A tryptophan on a target helix, with tyrosines nearby, marks this site on the Activator of Hsp90 ATPase homologue 1/2-like C-terminal domain-containing protein. The binder facing it is a helical minibinder of 88 residues.

Target sequence: MYVVLDRIFRAPIEEVWSYFSRSPRLAQWIGEYTGTPSTGAVRFRMNQEGENAEWENVAILLCDAPHRLHVDVGRSLCALVMYVHLTEASGNTTVTFGQRMQSLSEEEANMGVGWDFYLDRLVAAHDDKTPPDWLEHYKTLCRELDHDLRAERLSAQQRR

Starting binder: MSEEFKKLLNQYKNAFEAVSRGFEDFGIARERLLRSLRKLKDFLPEEERKKAEEFIKKVEEKGSISNKEVMQAFSLYLAAKEELEKQQ

Modelled complex:
Amino acid sequence: MYVVLDRIFRAPIEEVWSYFSRSPRLAQWIGEYTGTPSTGAVRFRMNQEGENAEWENVAILLCDAPHRLHVDVGRSLCALVMYVHLTEASGNTTVTFGQRMQSLSEEEANMGVGWDFYLDRLVAAHDDKTPPDWLEHYKTLCRELDHDLRAERLSAQQRR
Amino acid sequence: MSEEFKKLLNQYKNAFEAVSRGFEDFGIARERLLRSLRKLKDFLPEEERKKAEEFIKKVEEKGSISNKEVMQAFSLYLAAKEELEKQQ
């Protein structure tokens, strides 16, 4: 299963890239890192997952600044390869986040929900706005999920 | 009693957030959710406690938790929060 999410920023690509490449800006929305990226790895810790979040080794598989960043994250964050792709057109920067799910038949939880939330935190940090609240975010997703399931059932009945 | 209920509700809230965001190992997050709910359910009205017990049994027997069941876990959180607010 694939997770692919985008956000559009009215800003130059270098400005948006700094929210991924500079630890103080990254920390405004998801977490901080230490170490030197050019060595091929950094130590990273999420700052929104409670006091129990551990420092993880993050391998930098590809860094083609300011356009592409591919990383392999450690076990505490589910060992997953993730990518960020930035493109610039007409004064806007589009961030495309992608993650390949490693498990095919494990839990049915949608990891994309968590990343959708963090990308909203990125937008809020960039726009100097109040970060979103998880429980309010999840409440909205519950309404959308329930609506989609009803629509799917109705469509299936009509095809019979 | 109210202070213990509030503490247990906060523990359940944190466990729910871990399960619903999906960033923690699903088995670990699921176990924490169930453990916290076992403690919290005894502070709920009978109808809600029965729902919690049925939820715990179903998820334990399956060994997994679906998106629909995560939504049920959220519903139980909201019910517990409402009950705590009535006691204050």
């Amino acid at each position: 299963m694939y997770v692919v999410l985008d956000r559009i920023f009215r800003a130059p690509i270098e400005e948006v890239w700094s929210y991924f490449s500079r630890s103080p800006r990254l920390a405004q929305w998801i977490g901080e890192y230490t170490g030197t990226p050019s060595t091929g790895a950094v130590r990273f810790r999420m700052n929104q997952e409670g006091e129990n979040a551990e420092w993880e080794n993050v391998a930098i598989l590809l860094c083609d600044a300011p356009h592409r960043l591919h990383v392999d994250v450690g076990r505490s964050l589910c060992a997953l390869v993730m990518y960020v792709h930035l493109t610039e057109a007409s004064g806007n920067t589009t961030v495309t986040f992608g993650q390949r799910m490693q498990s095919l038949s494990e839990e049915e939880a949608n990891m994309g929900v968590g990343w959708d939330f963090y990308l909203d935190r990125l937008v809020a940090a960039h726009d100097d706005k109040t970060p979103p609240d998880w429980l309010e975010h999840y409440k909205t997703l519950c309404r959308e999920l329930d609506h989609d399931l009803r629509a799917e059932r109705l469509s299936a009945q009509q095809r019979r | 009693m109210s202070e213990e209920f509030k503490k247990l509700l906060n523990q359940y809230k944190n466990a729910f957030e871990a399960v619903s965001r999906g960033f923690e190992d699903f088995g670990i997050a699921r176990e924490r959710l169930l453990r916290s709910l076992r403690k919290l359910k005894d502070f709920l009205p009978e109808e809600e406690r029965k729902k919690a017990e049925e939820f715990i049994k179903k998820v334990e027997e399956k060994g997994s938790i679906s998106n629909k069941e995560v939504m049920q876990a959220f519903s139980l959180y909201l019910a517990a929060k409402e009950e705590l607010e009535k006691q204050q």

All structures and outcomes here are computed predictions, untested by experiment.

The tryptophan is target W134. Binder helix 1 lies against it and target L135 and Y138, the following loop reaches target M111 and W115, and helix 4 extends to target C142. Every replacement is in the binder, and each mutant is made from and compared with the current lead, the best design so far.

## Mutant 1: E17Y/S20Y

Binder E17 and S20 both touch target W134, with S20 hydrogen bonding to it and also meeting Y138. The predicted consequence of E17Y/S20Y is much worse binding. No reliable pose emerges, and the starting design stays. Two large rings may crowd the tryptophan, but their effects cannot be separated.

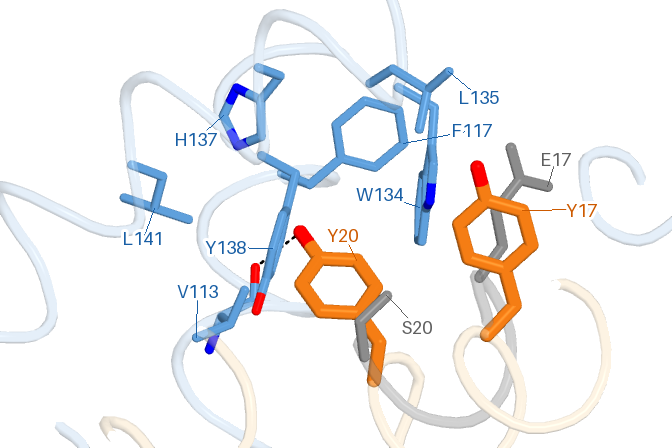
E17Y/S20Y near target W134, L135 and Y138, with old side chains gray, new ones orange and target residues blue. In every panel, a dashed line is a polar contact in that particular model; some don't hold up in repeat predictions, and the text doesn't count them.

## Mutant 2: F16S/I65Y

Binder F16 rests against target L135 and Y138, while the backbone of binder I65 hydrogen bonds to target E107. Modelled binding is greatly diminished by this pair, which is dropped. The binder's placement becomes uncertain. Serine probably leaves a hydrophobic gap, although I65Y could contribute.

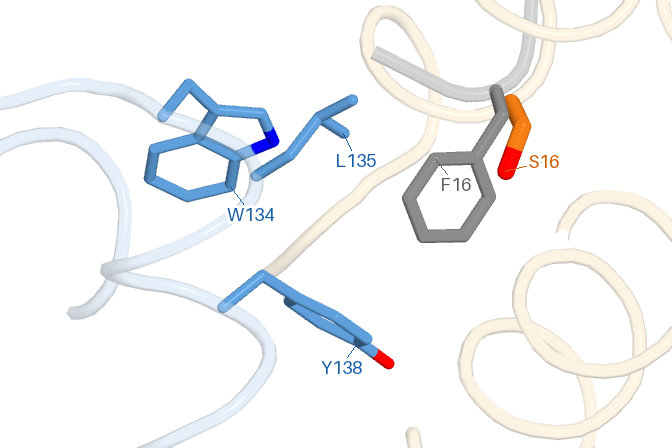
F16S laid onto the earlier pose, beside target W134, L135 and Y138.

## Mutant 3: F16R

Binder F16, the partner of target L135 and Y138, now changes alone. According to the prediction, F16R makes the binder far worse at holding the target. It yields no dependable pose and is discarded. A charged side chain likely suits this nonpolar patch poorly.

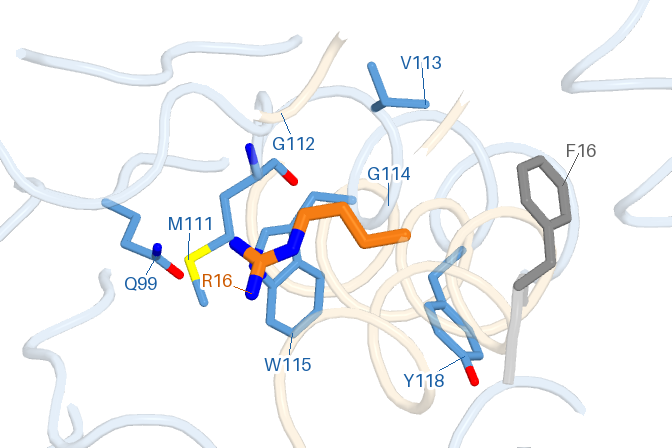
F16R laid onto the earlier pose, with target M111, W115 and Y118 drawn.

## Mutant 4: I28G/M71R

Binder I28 has no consistent target contact. Binder M71 touches target C142 and hydrogen bonds through its backbone to Y138. With I28G/M71R, predicted binding improves, and this becomes the current lead.

R71 still meets target C142 and forms a salt bridge with D146, while G28 grazes target E54 and E56. The pose also shifts: binder N14, E17 and A18 gain contacts with target G50, L135 and E49 respectively, and binder F26 and R30 leave target E107. The new charge pair may help, as may a more pliable loop, but neither is tested alone.

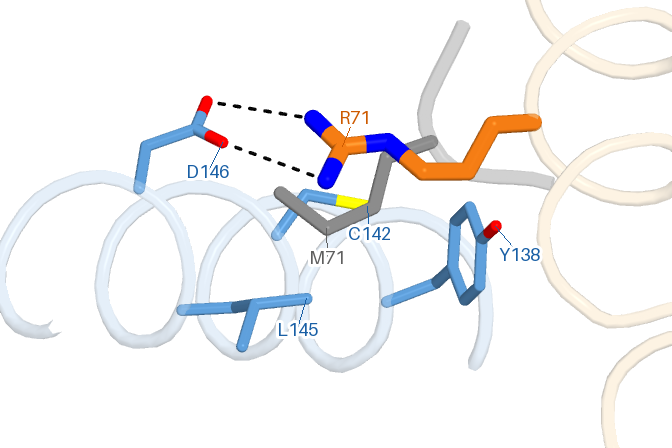
M71R beside target Y138, C142, L145 and D146.

## Mutant 5: E24H/Y77W

Binder E24 sits near the similarly negative target E107, and binder Y77 leans on target L135. Computed binding is essentially unaffected by E24H/Y77W, so the current lead stays. H24 touches target E107, W77 keeps L135, and binder F26 gains target F44. Removing the apparent repulsion brings no evident benefit, which the contacts do not explain.

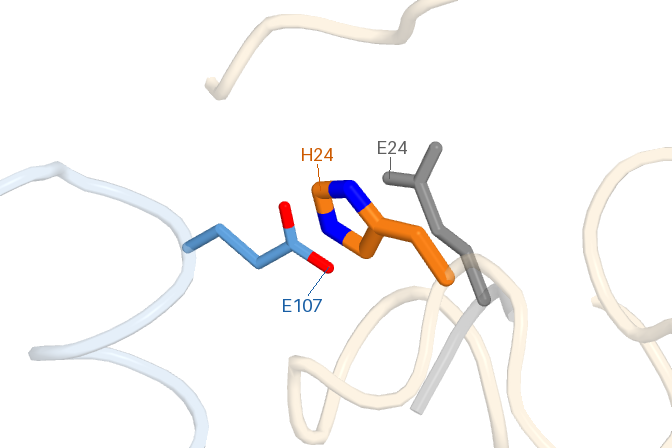
E24H beside target E107.

## Mutant 6: E31K

Binder E31, on helix 2, makes no lasting contact with the target. E31K is predicted to leave the binder about as good at holding on, and is not kept. K31 does form a salt bridge with target E54. Perhaps water competes for these charges, leaving little net gain.

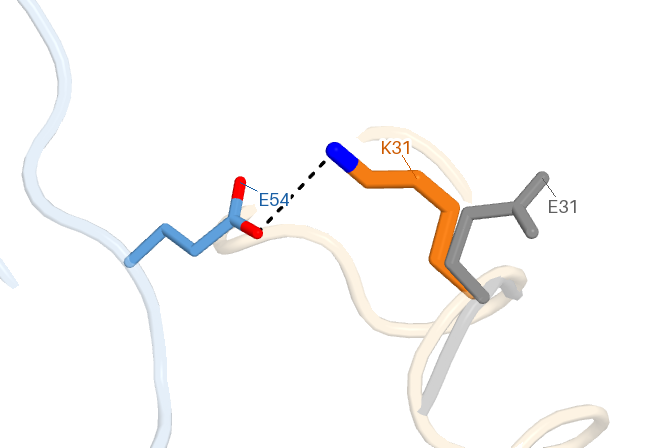
E31K beside target E54.

## Mutant 7: R21G/R71E

Binder R21 pairs with target E49, hydrogen bonds to Y118 and lies against G114, F117, Y118 and W134. Binder R71 meets target C142 and D146. The modelled consequence of R21G/R71E is far worse binding, and both arginines stay. The mutant cannot be placed reliably. Glycine removes a long packing surface and glutamate may repel target D146, so either could be responsible.

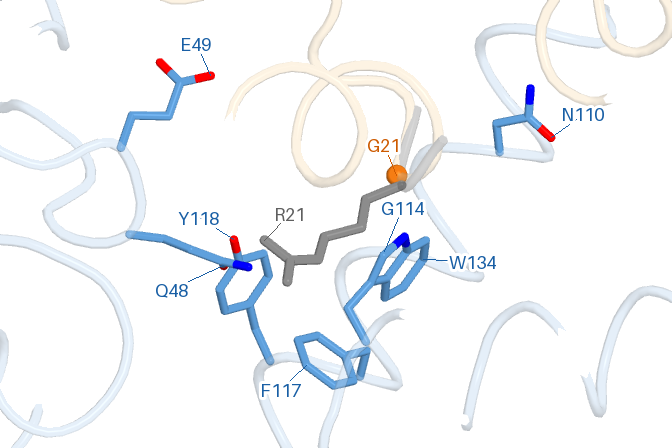
R21G among target E49, F117, Y118 and W134.

## Mutant 8: F16L

Here F16L is examined, putting a smaller hydrophobic group where the ring meets target L135 and Y138. Predicted binding is sharply diminished, and F16 is retained. There is no trustworthy pose to inspect. Since leucine and arginine both fare badly, the position seems to need phenylalanine's size or flat shape as well as its nonpolar character.

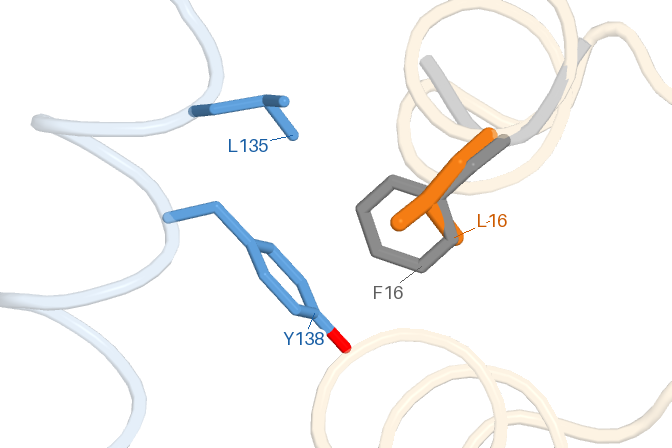
F16L beside target L135 and Y138.

## Mutant 9: E24H/F26W

In the binder's loop, E24 lies near target E107, and F26 touches target M46, L80 and M111. According to the prediction, E24H/F26W holds the target about equally well, leaving the current lead in place. H24 meets target E107, and W26 spreads across target F44, M46, V73, R75, L80, M82 and W115. Wider contact need not help, possibly because fitting a larger ring has its own cost.

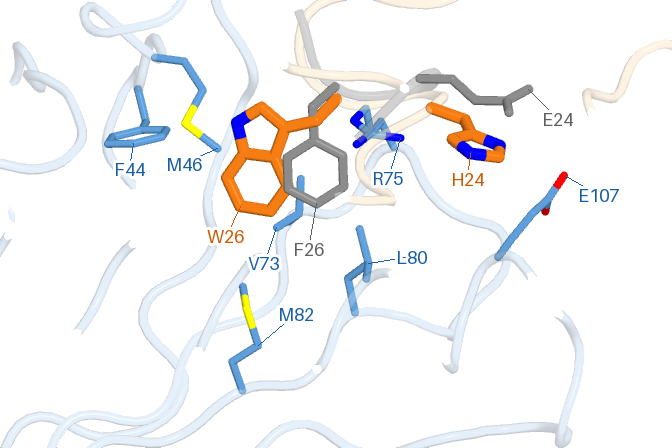
E24H/F26W with target F44, M46, L80 and E107.

## Mutant 10: N14K/R21W

Binder N14 touches target E49 and G50, while binder R21 links target E49 with the aromatic cluster around Y118. Under N14K/R21W, predicted binding worsens greatly, and the pair is set aside. No convincing pose results. A rigid indole may not fit where a flexible arginine does, though N14K could share the blame.

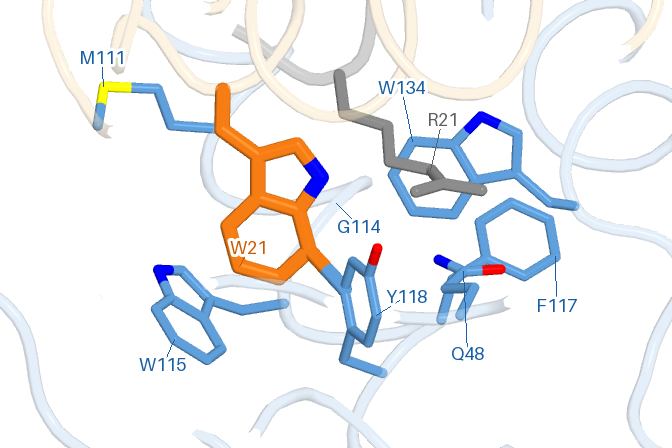
R21W among target G114, F117, Y118 and W134.

## Mutant 11: G27H/V70Y

The backbone of binder G27 hydrogen bonds to target E54 and E56, and binder V70 rests on target Y138. Modelled binding is diminished by G27H/V70Y, so neither is carried forward.

H27 touches target A53 and still bonds to E54 and E56 there, while Y70 trades target Y138 for a hydrogen bond to N110. Binder D25 and N67 gain target L77 and E106 respectively, but binder A18 loses target E49, and R21 loses Y118. The added bulk plausibly disturbs packing worth more than the new contacts.

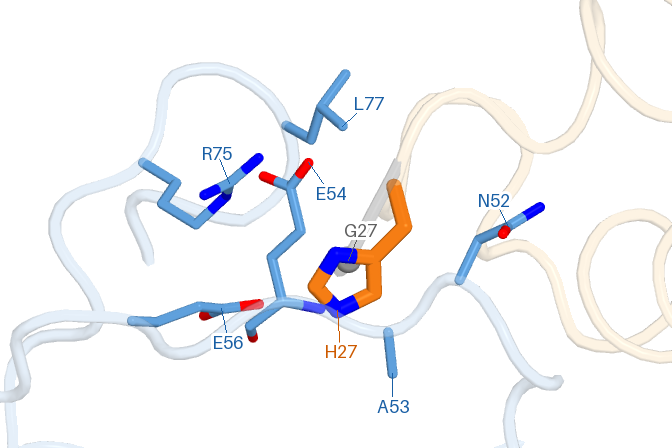
G27H near target A53, E54 and E56.

## Mutant 12: V70I

Binder V70, against target Y138, now grows by a single carbon. The computed consequence of V70I is improved binding, making this the current lead. I70 has the same partner, so the contacts alone do not explain the gain. Isoleucine may simply fill the space beside the ring more snugly.

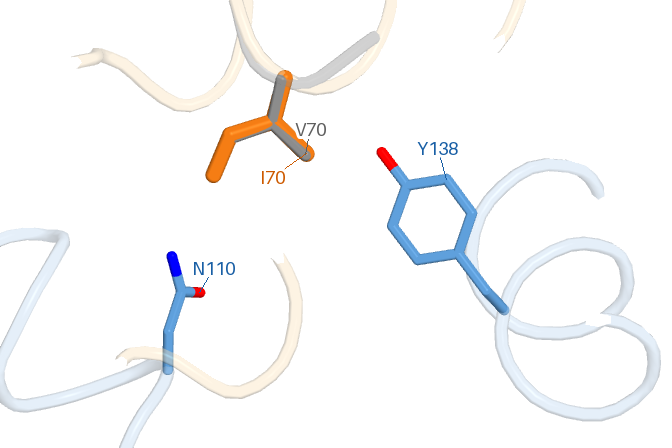
V70I beside target N110 and Y138.

## Mutant 13: F23M/Y77H

Binder F23 nestles among target M46, M111, W115 and Y118, and binder Y77 covers target L135. Predicted binding is severely diminished by F23M/Y77H, which is dropped. The pose becomes unreliable. Methionine may fill the pocket less well, or histidine may be too polar for L135, and this pair cannot tell the two apart.

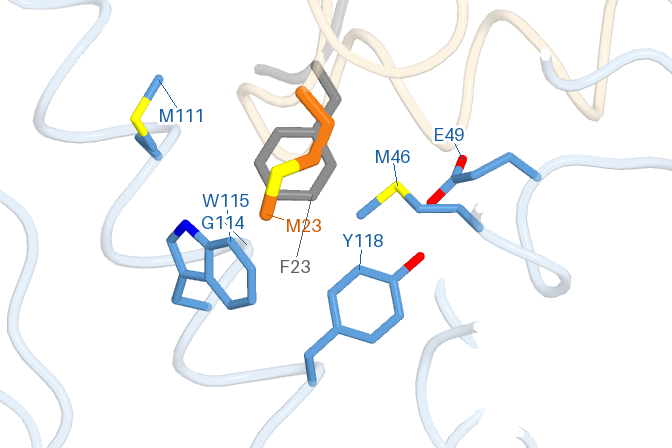
F23M among target M46, M111, W115 and Y118.

## Mutant 14: R21K/I70L

Binder R21 pairs with target E49 and lies along the aromatic cluster, while binder I70 meets target Y138. The prediction makes R21K/I70L neither clearly better nor worse at holding the target, and the current lead stands. K21 preserves arginine's contacts, whereas L70 only brushes target N110 and Y138. Lysine seems an adequate substitute, though opposing effects could be cancelling.

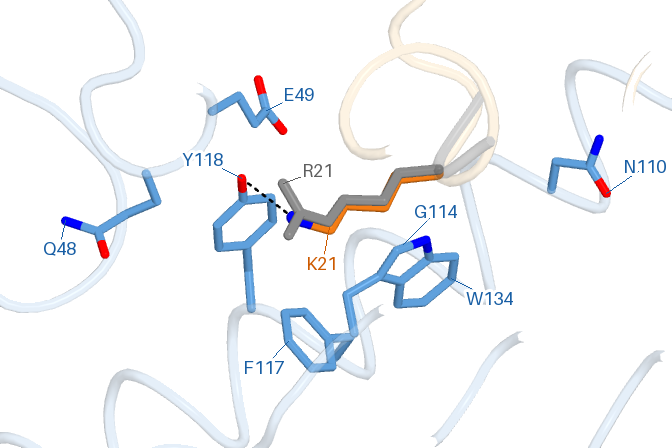
R21K with target E49, F117, Y118 and W134.

## Mutant 15: R21K/D25G

Binder R21 again starts against target E49 and the aromatic cluster, and binder D25 sits near the like charge of target E107. With R21K/D25G, predicted binding improves, and both are kept.

K21 retains the packing and the hydrogen bond to target Y118, but lacks the salt bridge. G25 lightly touches target E56. Relief of charge repulsion or extra loop freedom could explain the gain, although D25G is never tested alone.

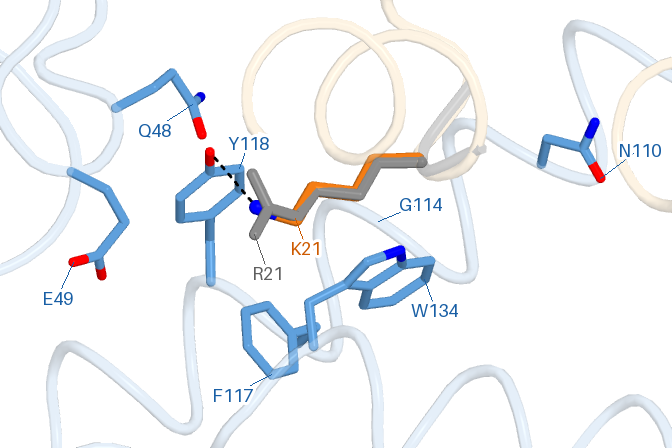
R21K beside target E49, G114, Y118 and W134.

## What this target wants

The best design carries R21K/D25G/I28G/V70I/M71R and is predicted to bind far better than the start, with a confidently modelled interface.

Final binder: MSEEFKKLLNQYKNAFEAVSKGFEGFGGARERLLRSLRKLKDFLPEEERKKAEEFIKKVEEKGSISNKEIRQAFSLYLAAKEELEKQQ

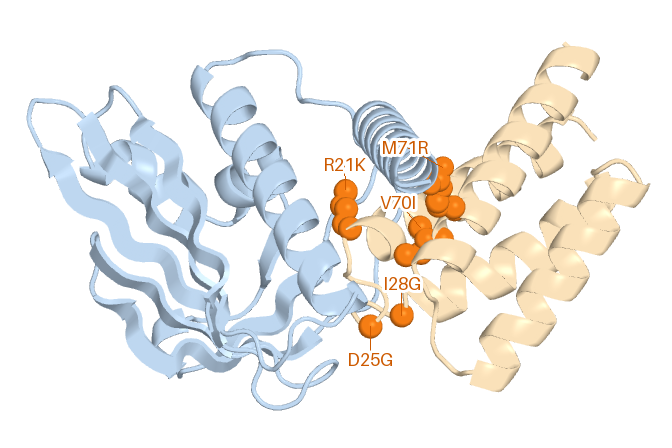
The final complex, with the target pale blue, the binder pale orange and side chains that differ from the start as orange spheres.

The predictions favor a closely fitted hydrophobic core. The clearest case is phenylalanine at binder position 16, against target L135 and Y138, and isoleucine is the best residue tried at 70. Evidence from paired replacements also supports keeping F23 in its pocket, a large aromatic at 77 and a small hydrogen-bonding serine at 20 beside target W134.

Around that core, they favor a long, flexible, positive side chain at binder position 21, arginine at 71 facing target D146, and glycines at 25, 27 and 28 near the acidic target E54 and E56. These preferences also rest on pairs.

The predictions argue against replacing binder F16 and, less certainly, against bulky rings at 17, 20, 21, 27 or 70 and a negative charge at 71. An extra salt bridge from position 31 or a broader ring at 26 adds contacts without a predicted gain.